Client: What surface of the target, a cysteine proteinase inhibitor from spinach, does this minibinder cover?

Target sequence: MRRSLALGGLEPVDPNSPKIQEVSAWAVNQYNKEQGESLKFVRALDAKKQLVNGMNYYIVLEATSDGLPSPNPYLRNNFSVKVYEQASTDTLELLEFKPLLQENARIAIPN

Starting binder: PEISEETRRRIEALAREAREIRSEEEARSVFRRAMRLFREIEAEVGSAKEARAVMRKHGFSLALFGGYAQ

The two are predicted to dock like this:
């Protein structure tokens, strides 16, 4: 069972892989540009990819104001991120960047 | 600059409180008061983006509390 019945299946990816690190850092920078924020990427916590016409990346990442992991467990510094990579141009598009809500700390990933 | 000395002190006080958060209730309380202050600053400076920048300049980042935005 390697393929989704609707689209390319979701495949887990090592969040520490160079590709996920690259996409994650780019997504944080793009979010800053769009929203006028100054977040710094800390680490990716979880990642999945999905073959489409290109690739969708679904990432849970931590970002903070100084680039260090938050020492306060009660601050909610995690984000749910979706990025589309266009295969023909290797360009990226930020599709979603939102705080991961404490009550629902899971990635909304399609089946 | 469009903010008063009192507003600056309020931002700095919230920043100090944020460093001392020990419960979800305290985090939610800080967030609610920070949002109230943010709206006051936004009204004075005329821009949400500038209001966030002013708060960051004085040590408080709303972006770090987004998980409490319910």
């Amino acid at each position: 069972m390697r393929r989704s019945l609707a689209l390319g299946g979701l495949e887990p990816v090592d969040p520490n892989s160079p590709k996920i690190q690259e996409v994650s850092a780019w997504a944080v920078n793009q979010y800053n540009k769009e929203q006028g924020e100054s977040l710094k990427f800390v680490r990716a916590l979880d990642a999945k990819k999905q073959l489409v016409n290109g690739m969708n990346y679904y990432i849970v990442l931590e970002a903070t104001s100084d680039g260090l992991p938050s020492p306060n467990p009660y601050l909610r510094n995690n984000f749910s991120v979706k990025v589309y990579e266009q295969a023909s141009t290797d360009t990226l598009e930020l599709l979603e960047f939102k705080p991961l809500l404490q009550e629902n700390a899971r990635i909304a990933i399609p089946n | 600059p469009e903010i008063s000395e009192e507003t600056r002190r309020r931002i700095e006080a919230l920043a100090r409180e944020a460093r001392e958060i020990r419960s979800e209730e305290e985090a939610r309380s800080v967030f609610r008061r920070a949002m109230r202050l943010f709206r006051e600053i936004e009204a004075e400076v005329g821009s949400a983006k500038e209001a966030r920048a002013v708060m960051r300049k004085h040590g408080f980042s709303l972006a770090l509390f987004g998980g409490y935005a319910q």

Consultant: It covers a helix end and the following loop, from target Gln35 to Leu39, and extends over Thr64, the loop from Asn72 to Arg76, and the region around Leu101. The binder mainly uses its third and fourth helices, plus the stretch around its Ile21. All structures and effects on binding here are computed, not measured.

Client: Is changing binder arginine 52 to lysine and arginine 56 to tryptophan favourable? Both form salt bridges with target Glu37 and hydrogen bonds to nearby backbone.

Consultant: It is predicted to be unfavourable, and the candidate has no reliable placement. Lysine offers fewer hydrogen bonds and tryptophan is bulky and uncharged, so either might unsettle this polar patch.

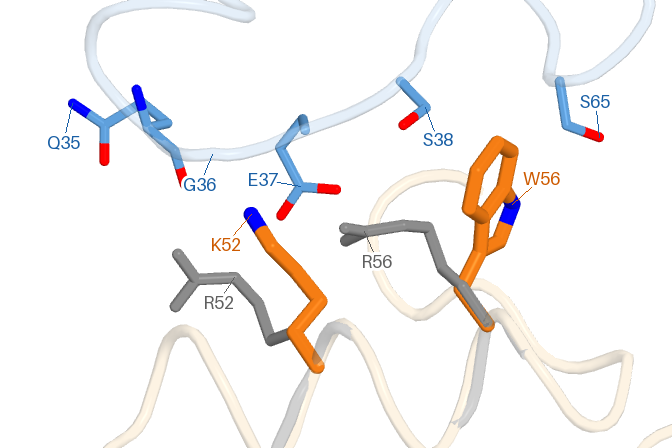
Arginine 52 to lysine and arginine 56 to tryptophan, overlaid on the earlier pose near target Gln35 to Ser38, with old side chains gray, new ones orange and target residues blue. These views use one predicted model apiece and draw its polar contacts as dashes; the text goes by what most predictions agree on, which may be fewer bonds.

Client: Do leucine 64 to valine and tyrosine 68 to phenylalanine bind tighter or looser? The leucine rests on target Thr64; the tyrosine packs against and hydrogen-bonds to target Tyr74 and Arg76.

Consultant: Looser, by prediction, with an uncertain pose. Valine's shorter reach or phenylalanine's missing hydroxyl could be responsible.

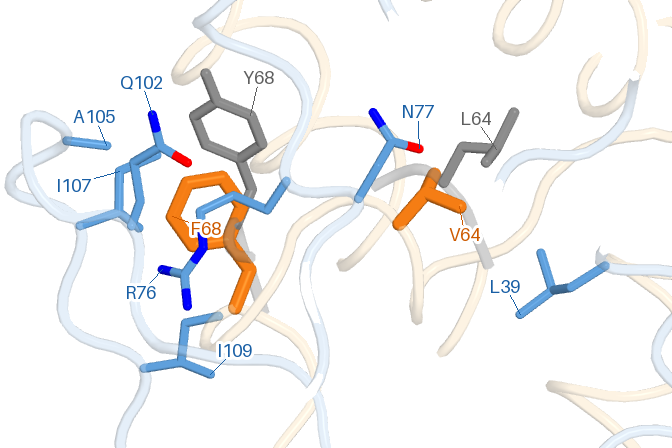
Leucine 64 to valine and tyrosine 68 to phenylalanine, with target Leu39, Arg76 and Asn77.

Client: How do tyrosine 68 to aspartate and glutamine 70 to valine affect affinity? The tyrosine meets target Tyr74 and Arg76, and the glutamine lies against target Leu101.

Consultant: Predicted affinity falls sharply, and no dependable pose emerges. Aspartate could complement the arginine's charge but probably cannot replace the ring's packing. The valine may contribute too.

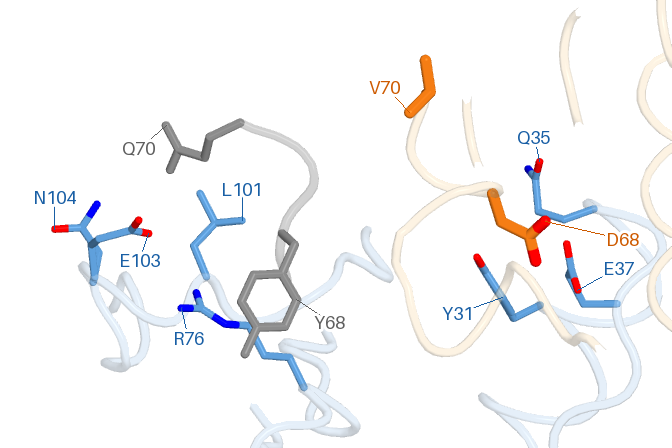
Tyrosine 68 to aspartate and glutamine 70 to valine, overlaid on the earlier pose near target Arg76 and Leu101.

Client: What about arginine 22 to tyrosine and leucine 64 to methionine? The arginine grazes target Tyr74, and the leucine sits on target Thr64.

Consultant: The prediction is favourable, making this the best design so far. Tyr22 also only grazes Tyr74, while Met64 reaches target Thr64, Ser65 and Asn77. Binder Ala63 gains a backbone hydrogen bond to Asn77, though some contacts with target Tyr74 and Arg76 go. Methionine's flexible reach is a plausible explanation, but neither change is tested alone.

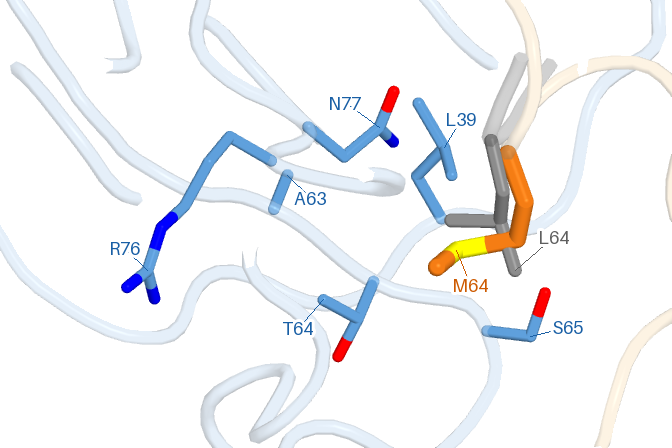
Leucine 64 to methionine, with target Thr64, Ser65 and Asn77.

Client: From there, are arginine 56 to lysine and alanine 69 to leucine tighter or looser? The arginine now bonds with target Gly36, Glu37 and Ser38; the alanine brushes target Leu101.

Consultant: Much looser in the model, without a settled pose. Lysine keeps the charge but may not reproduce the hydrogen bonding, and leucine may crowd its neighbours.

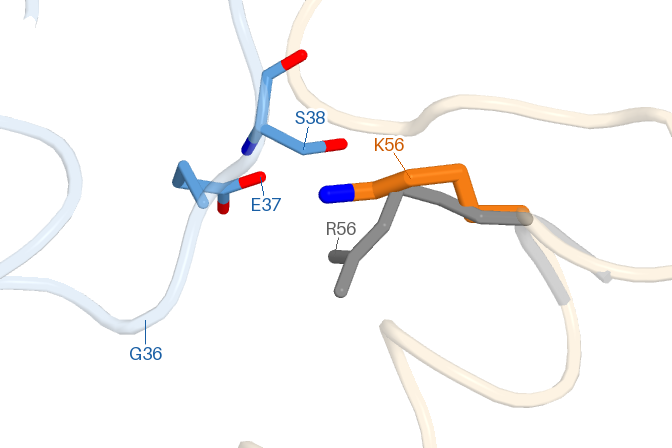
Arginine 56 to lysine, overlaid on the earlier pose beside target Gly36, Glu37 and Ser38.

Client: What do lysine 49 to arginine and valine 54 to leucine do? The lysine lies against target Gln35 and Gly36; the valine has no lasting target contact.

Consultant: Predicted affinity increases, so both carry forward into the best design so far. Arg49 hydrogen-bonds to the backbone of target Glu34 and still packs on Gly36. Arginine plausibly suits the exposed carbonyls at a helix end. Leu54 makes no steady contact either, but could help indirectly.

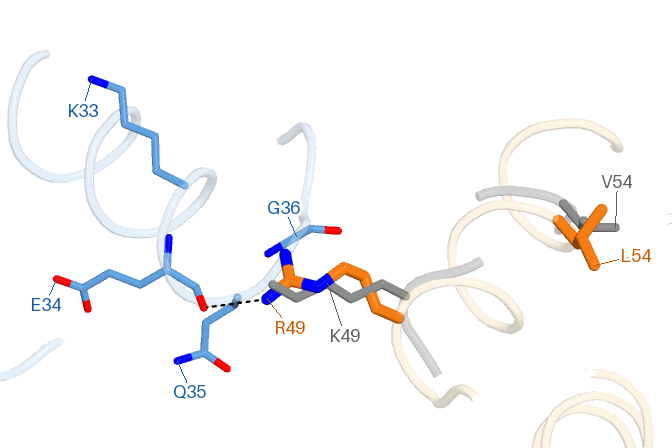
Lysine 49 to arginine and valine 54 to leucine, with target Lys33 to Gly36.

Client: Are isoleucine 21 to leucine and tyrosine 22 to methionine favourable? The isoleucine's backbone bonds to target Asn72, and the tyrosine skims target Tyr74.

Consultant: They are predicted to be strongly unfavourable. Leu21 keeps the bond and adds packing on target Asn72 and Leu75, Met22 skims Tyr74, and binder Met64 also reaches Leu75. Binder Tyr68 stops packing on Tyr74, which may matter, but the contacts hardly explain so large a drop.

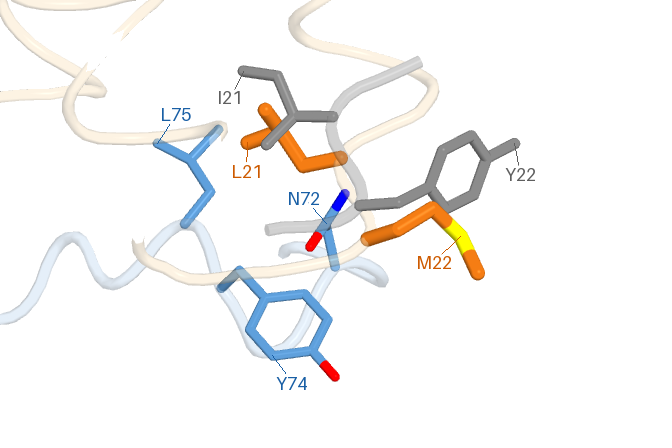
Isoleucine 21 to leucine and tyrosine 22 to methionine, with target Asn72, Tyr74 and Leu75.

Client: And tyrosine 22 to arginine with methionine 64 to asparagine? The tyrosine is barely engaged, while the methionine spans target Thr64, Ser65 and Asn77.

Consultant: Modelled binding is far looser, and the placement is unreliable. The starting binder accommodates Arg22, so I suspect the short, polar asparagine.

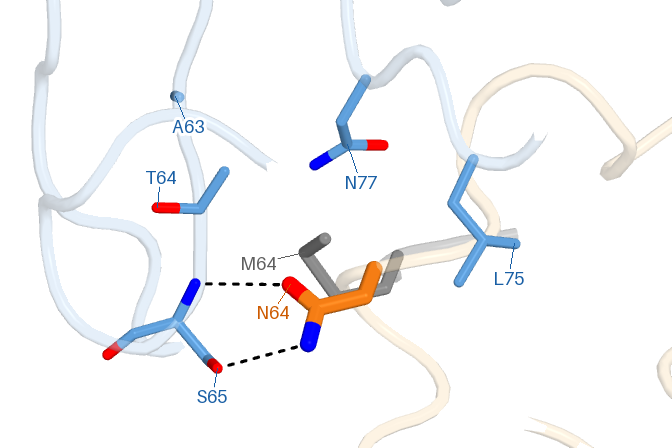
Methionine 64 to asparagine, with target Thr64, Ser65 and Asn77.

Client: How does affinity respond to arginine 49 to tyrosine and arginine 56 to lysine? The first meets target Glu34 and Gly36, the second target Gly36 to Ser38.

Consultant: It is expected to drop steeply, with no trustworthy pose. Both changes remove guanidinium groups that bond to the target's backbone, a likely cost. Lys56 again has a partner, so its own effect stays unclear.

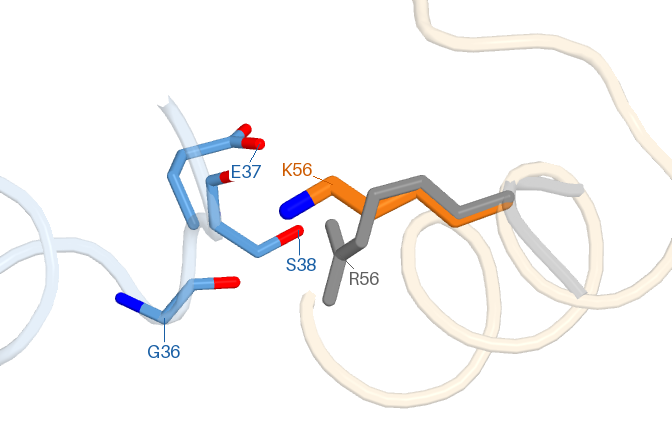
Arginine 56 to lysine, overlaid on the earlier pose near target Gly36 to Ser38.

Client: Would methionine 64 to histidine and glycine 67 to alanine be favourable? The methionine covers target Thr64, Ser65 and Asn77; the glycine bonds backbone to backbone with target Gln102.

Consultant: Very unfavourable, as computed, and the pose is in doubt. Histidine is stiffer and more polar than methionine, and even an added methyl might obstruct the glycine's close approach.

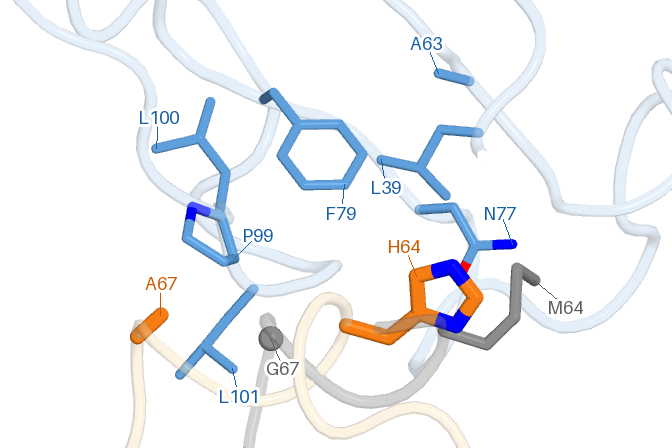
Methionine 64 to histidine and glycine 67 to alanine, with target Leu39, Asn77 and Pro99 to Leu101.

Client: Are serine 61 to threonine and alanine 69 to glycine tighter or looser? The serine hydrogen-bonds to target Ser65, and the alanine just reaches target Leu101.

Consultant: The prediction is looser. Thr61 packs on Ser65 without the hydrogen bond, and Gly69 stays marginal. Binder Arg49 gains a bond to target Lys33's backbone, apparently too little to offset the lost bond or glycine's tendency to loosen helices.

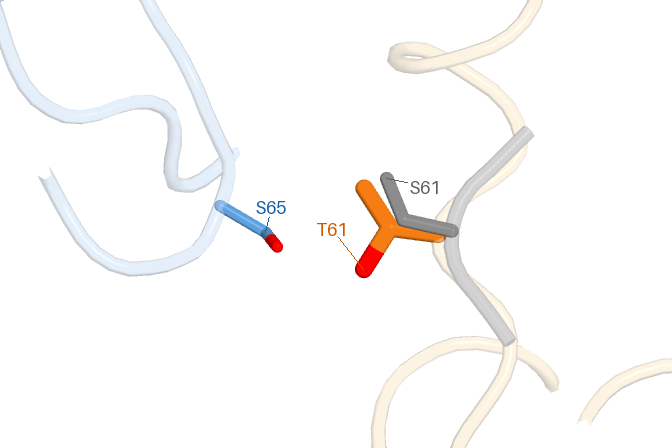
Serine 61 to threonine, beside target Ser65.

Client: What is the effect of phenylalanine 65 to tyrosine alone? That ring packs against target Leu75.

Consultant: Predicted affinity decreases greatly. Tyr65 still packs there, so the contacts don't explain it. The hydroxyl is the only difference, and may be costly in hydrophobic surroundings.

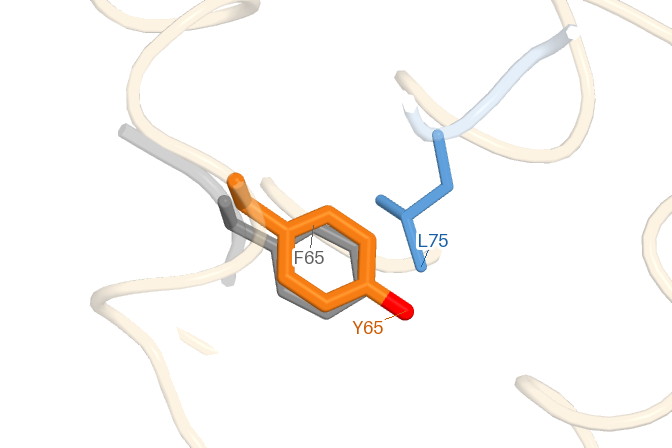
Phenylalanine 65 to tyrosine, beside target Leu75.

Client: How do isoleucine 21 to serine and serine 23 to tyrosine fare? The isoleucine's backbone bonds to target Asn72, and the serine grazes target Tyr74.

Consultant: The model finds them highly unfavourable and cannot place the binder with confidence. Isoleucine's shape may hold this loop in position, or the new tyrosine may be too large.

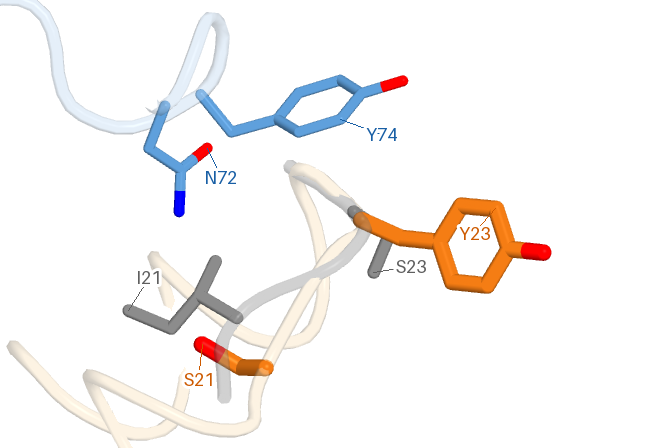
Isoleucine 21 to serine and serine 23 to tyrosine, overlaid on the earlier pose near target Asn72 and Tyr74.

Client: Tighter or looser with isoleucine 21 to asparagine and arginine 49 to asparagine? They contact target Asn72 and target Glu34 and Gly36, respectively.

Consultant: Far looser by prediction, with no firm pose. Asparagine may distort the loop at 21 or fall short of the helix end at 49, so two separate anchors are at risk.

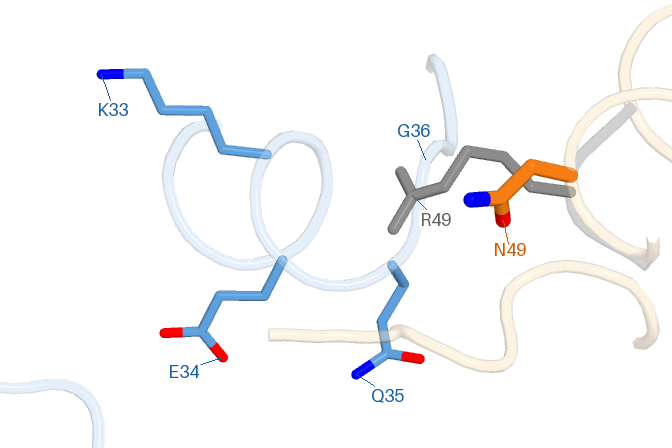
Arginine 49 to asparagine, with target Lys33 to Gly36.

Client: What does arginine 56 to asparagine do? The arginine has a salt bridge with target Glu37 and hydrogen bonds to Gly36 and Ser38.

Consultant: Computed affinity increases, and this becomes the best design so far. Asn56 hydrogen-bonds to Glu37 and packs on it and Ser38. Binder Arg49 now bonds to target Lys33's backbone and packs on Glu34 and Gln35. Binder Arg52 loses its salt bridge, binder Ala63 its bond to target Asn77, and Met64 its contact with target Ser65. A compact polar residue may let the helix settle closer, so charge here appears dispensable.

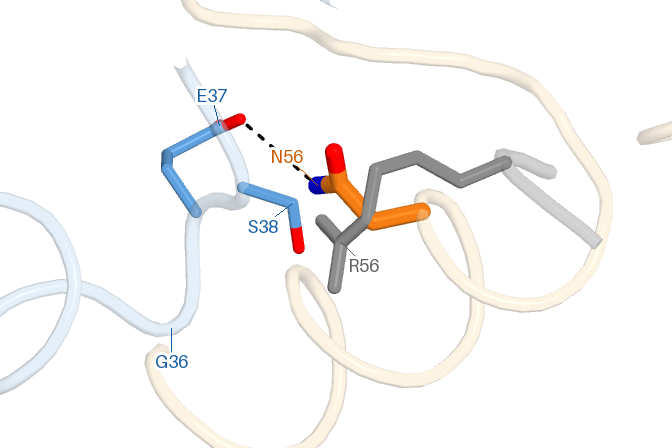
Arginine 56 to asparagine, with target Gly36, Glu37 and Ser38.

Client: On that design, are arginine 49 to glutamate and glycine 67 to alanine favourable? The arginine engages target Lys33 to Gln35; the glycine lightly touches target Arg76 and Pro99 to Leu101.

Consultant: They are expected to be very unfavourable, leaving the pose unresolved. Glutamate cannot donate hydrogen bonds to carbonyls and may repel target Glu34. Ala67 could share the blame.

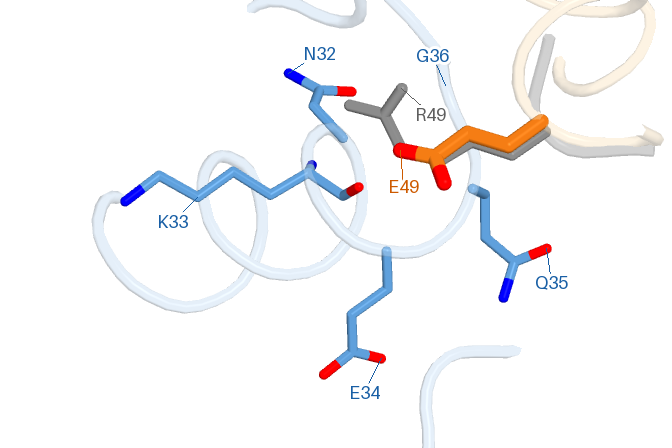
Arginine 49 to glutamate, with target Lys33 to Gly36.

Client: Do tyrosine 22 to isoleucine and glutamine 70 to alanine tighten or loosen binding? These only brush target Tyr74 and Leu101, respectively.

Consultant: They loosen it in the model. Ile22 still brushes Tyr74, Ala70 has no lasting contact, and binder Tyr68 gains a hydrogen bond to target Arg76. These small shifts leave the decline unexplained.

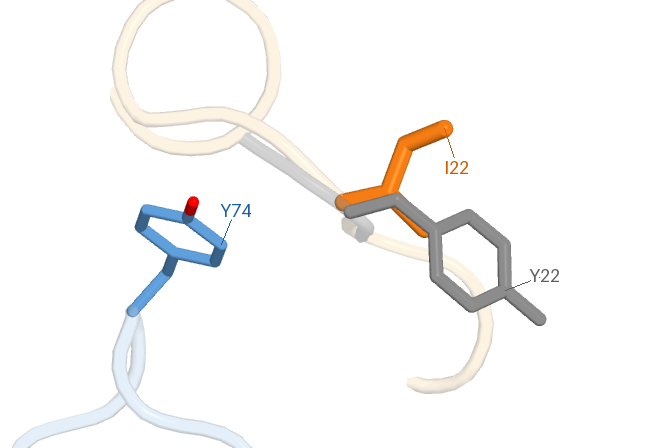
Tyrosine 22 to isoleucine, beside target Tyr74.

Client: How do serine 61 to glutamine and leucine 62 to tyrosine affect affinity? The serine now hydrogen-bonds to target Glu37, which the leucine grazes.

Consultant: Predicted affinity falls heavily, and the docking is uncertain. Both replacements are larger and may crowd the approach to Glu37.

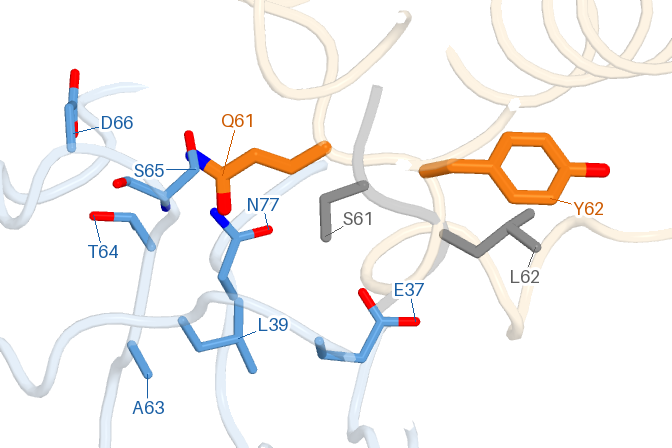
Serine 61 to glutamine and leucine 62 to tyrosine, with target Glu37, Leu39 and Ser65.

Client: Are asparagine 56 to arginine and methionine 64 to asparagine favourable? The asparagine meets target Glu37 and Ser38; the methionine lies on target Leu39, Thr64 and Asn77.

Consultant: Strongly unfavourable in the prediction, with no convincing pose. Restoring Arg56 alone would recreate the previous best design, so the lost pose points to Asn64, probably too short and polar for this patch.

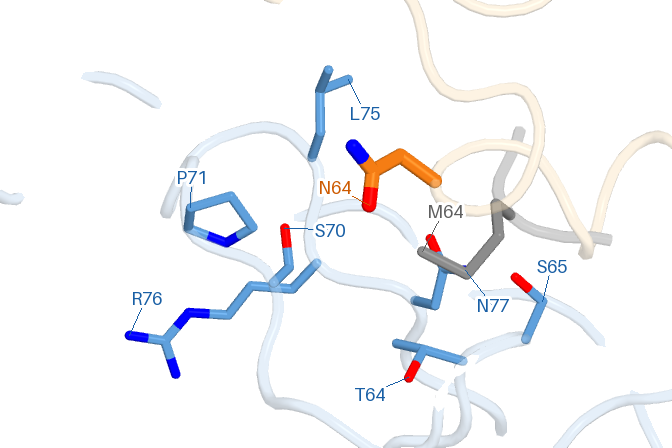
Methionine 64 to asparagine, with target Thr64, Ser65 and Asn77.

Client: Which design is best overall?

Consultant: The one combining arginine 22 to tyrosine, lysine 49 to arginine, valine 54 to leucine, arginine 56 to asparagine and leucine 64 to methionine. It is predicted to bind far better than the start, with a confidently modelled interface.

Final binder: PEISEETRRRIEALAREAREIYSEEEARSVFRRAMRLFREIEAEVGSAREARALMNKHGFSLAMFGGYAQ

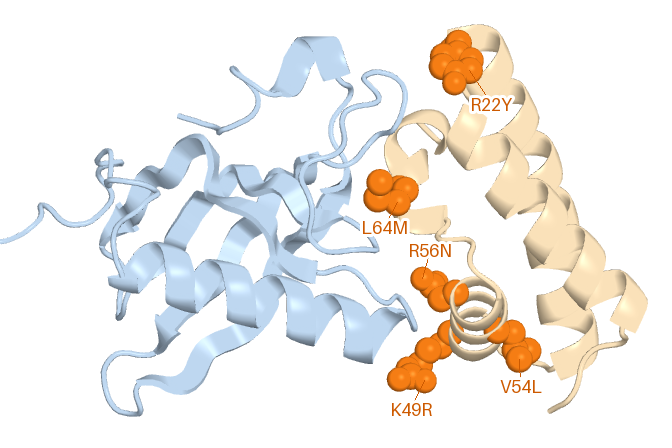
The final complex, with the target pale blue, the binder pale orange and side chains that differ from the start as orange spheres.

Client: So what does this target want from a binder?

Consultant: Along target Lys33 to Ser38, the predictions favour hydrogen-bond donors of suitable length: long arginines at binder positions 49 and 52, a compact asparagine at 56 and a small serine at 61. Binder Ala53 and Ala63 add backbone bonds there.

Nearby, they favour flexible, nonpolar Met64 against target Leu39, Thr64 and Asn77, Phe65 against target Leu75, and Tyr68 packing on target Tyr74 and bonding to its backbone. Binder Glu24 also rests on Tyr74, while Ile21 holds target Asn72 through its backbone.

The clearest things to avoid are tyrosine at 65 and asparagine at 64. With less certainty, because these changes come in pairs, the predictions discourage replacing Ile21, Arg49 or Tyr68, enlarging Ser61 or Gly67, shortening position 64, and putting lysine or tryptophan at 56.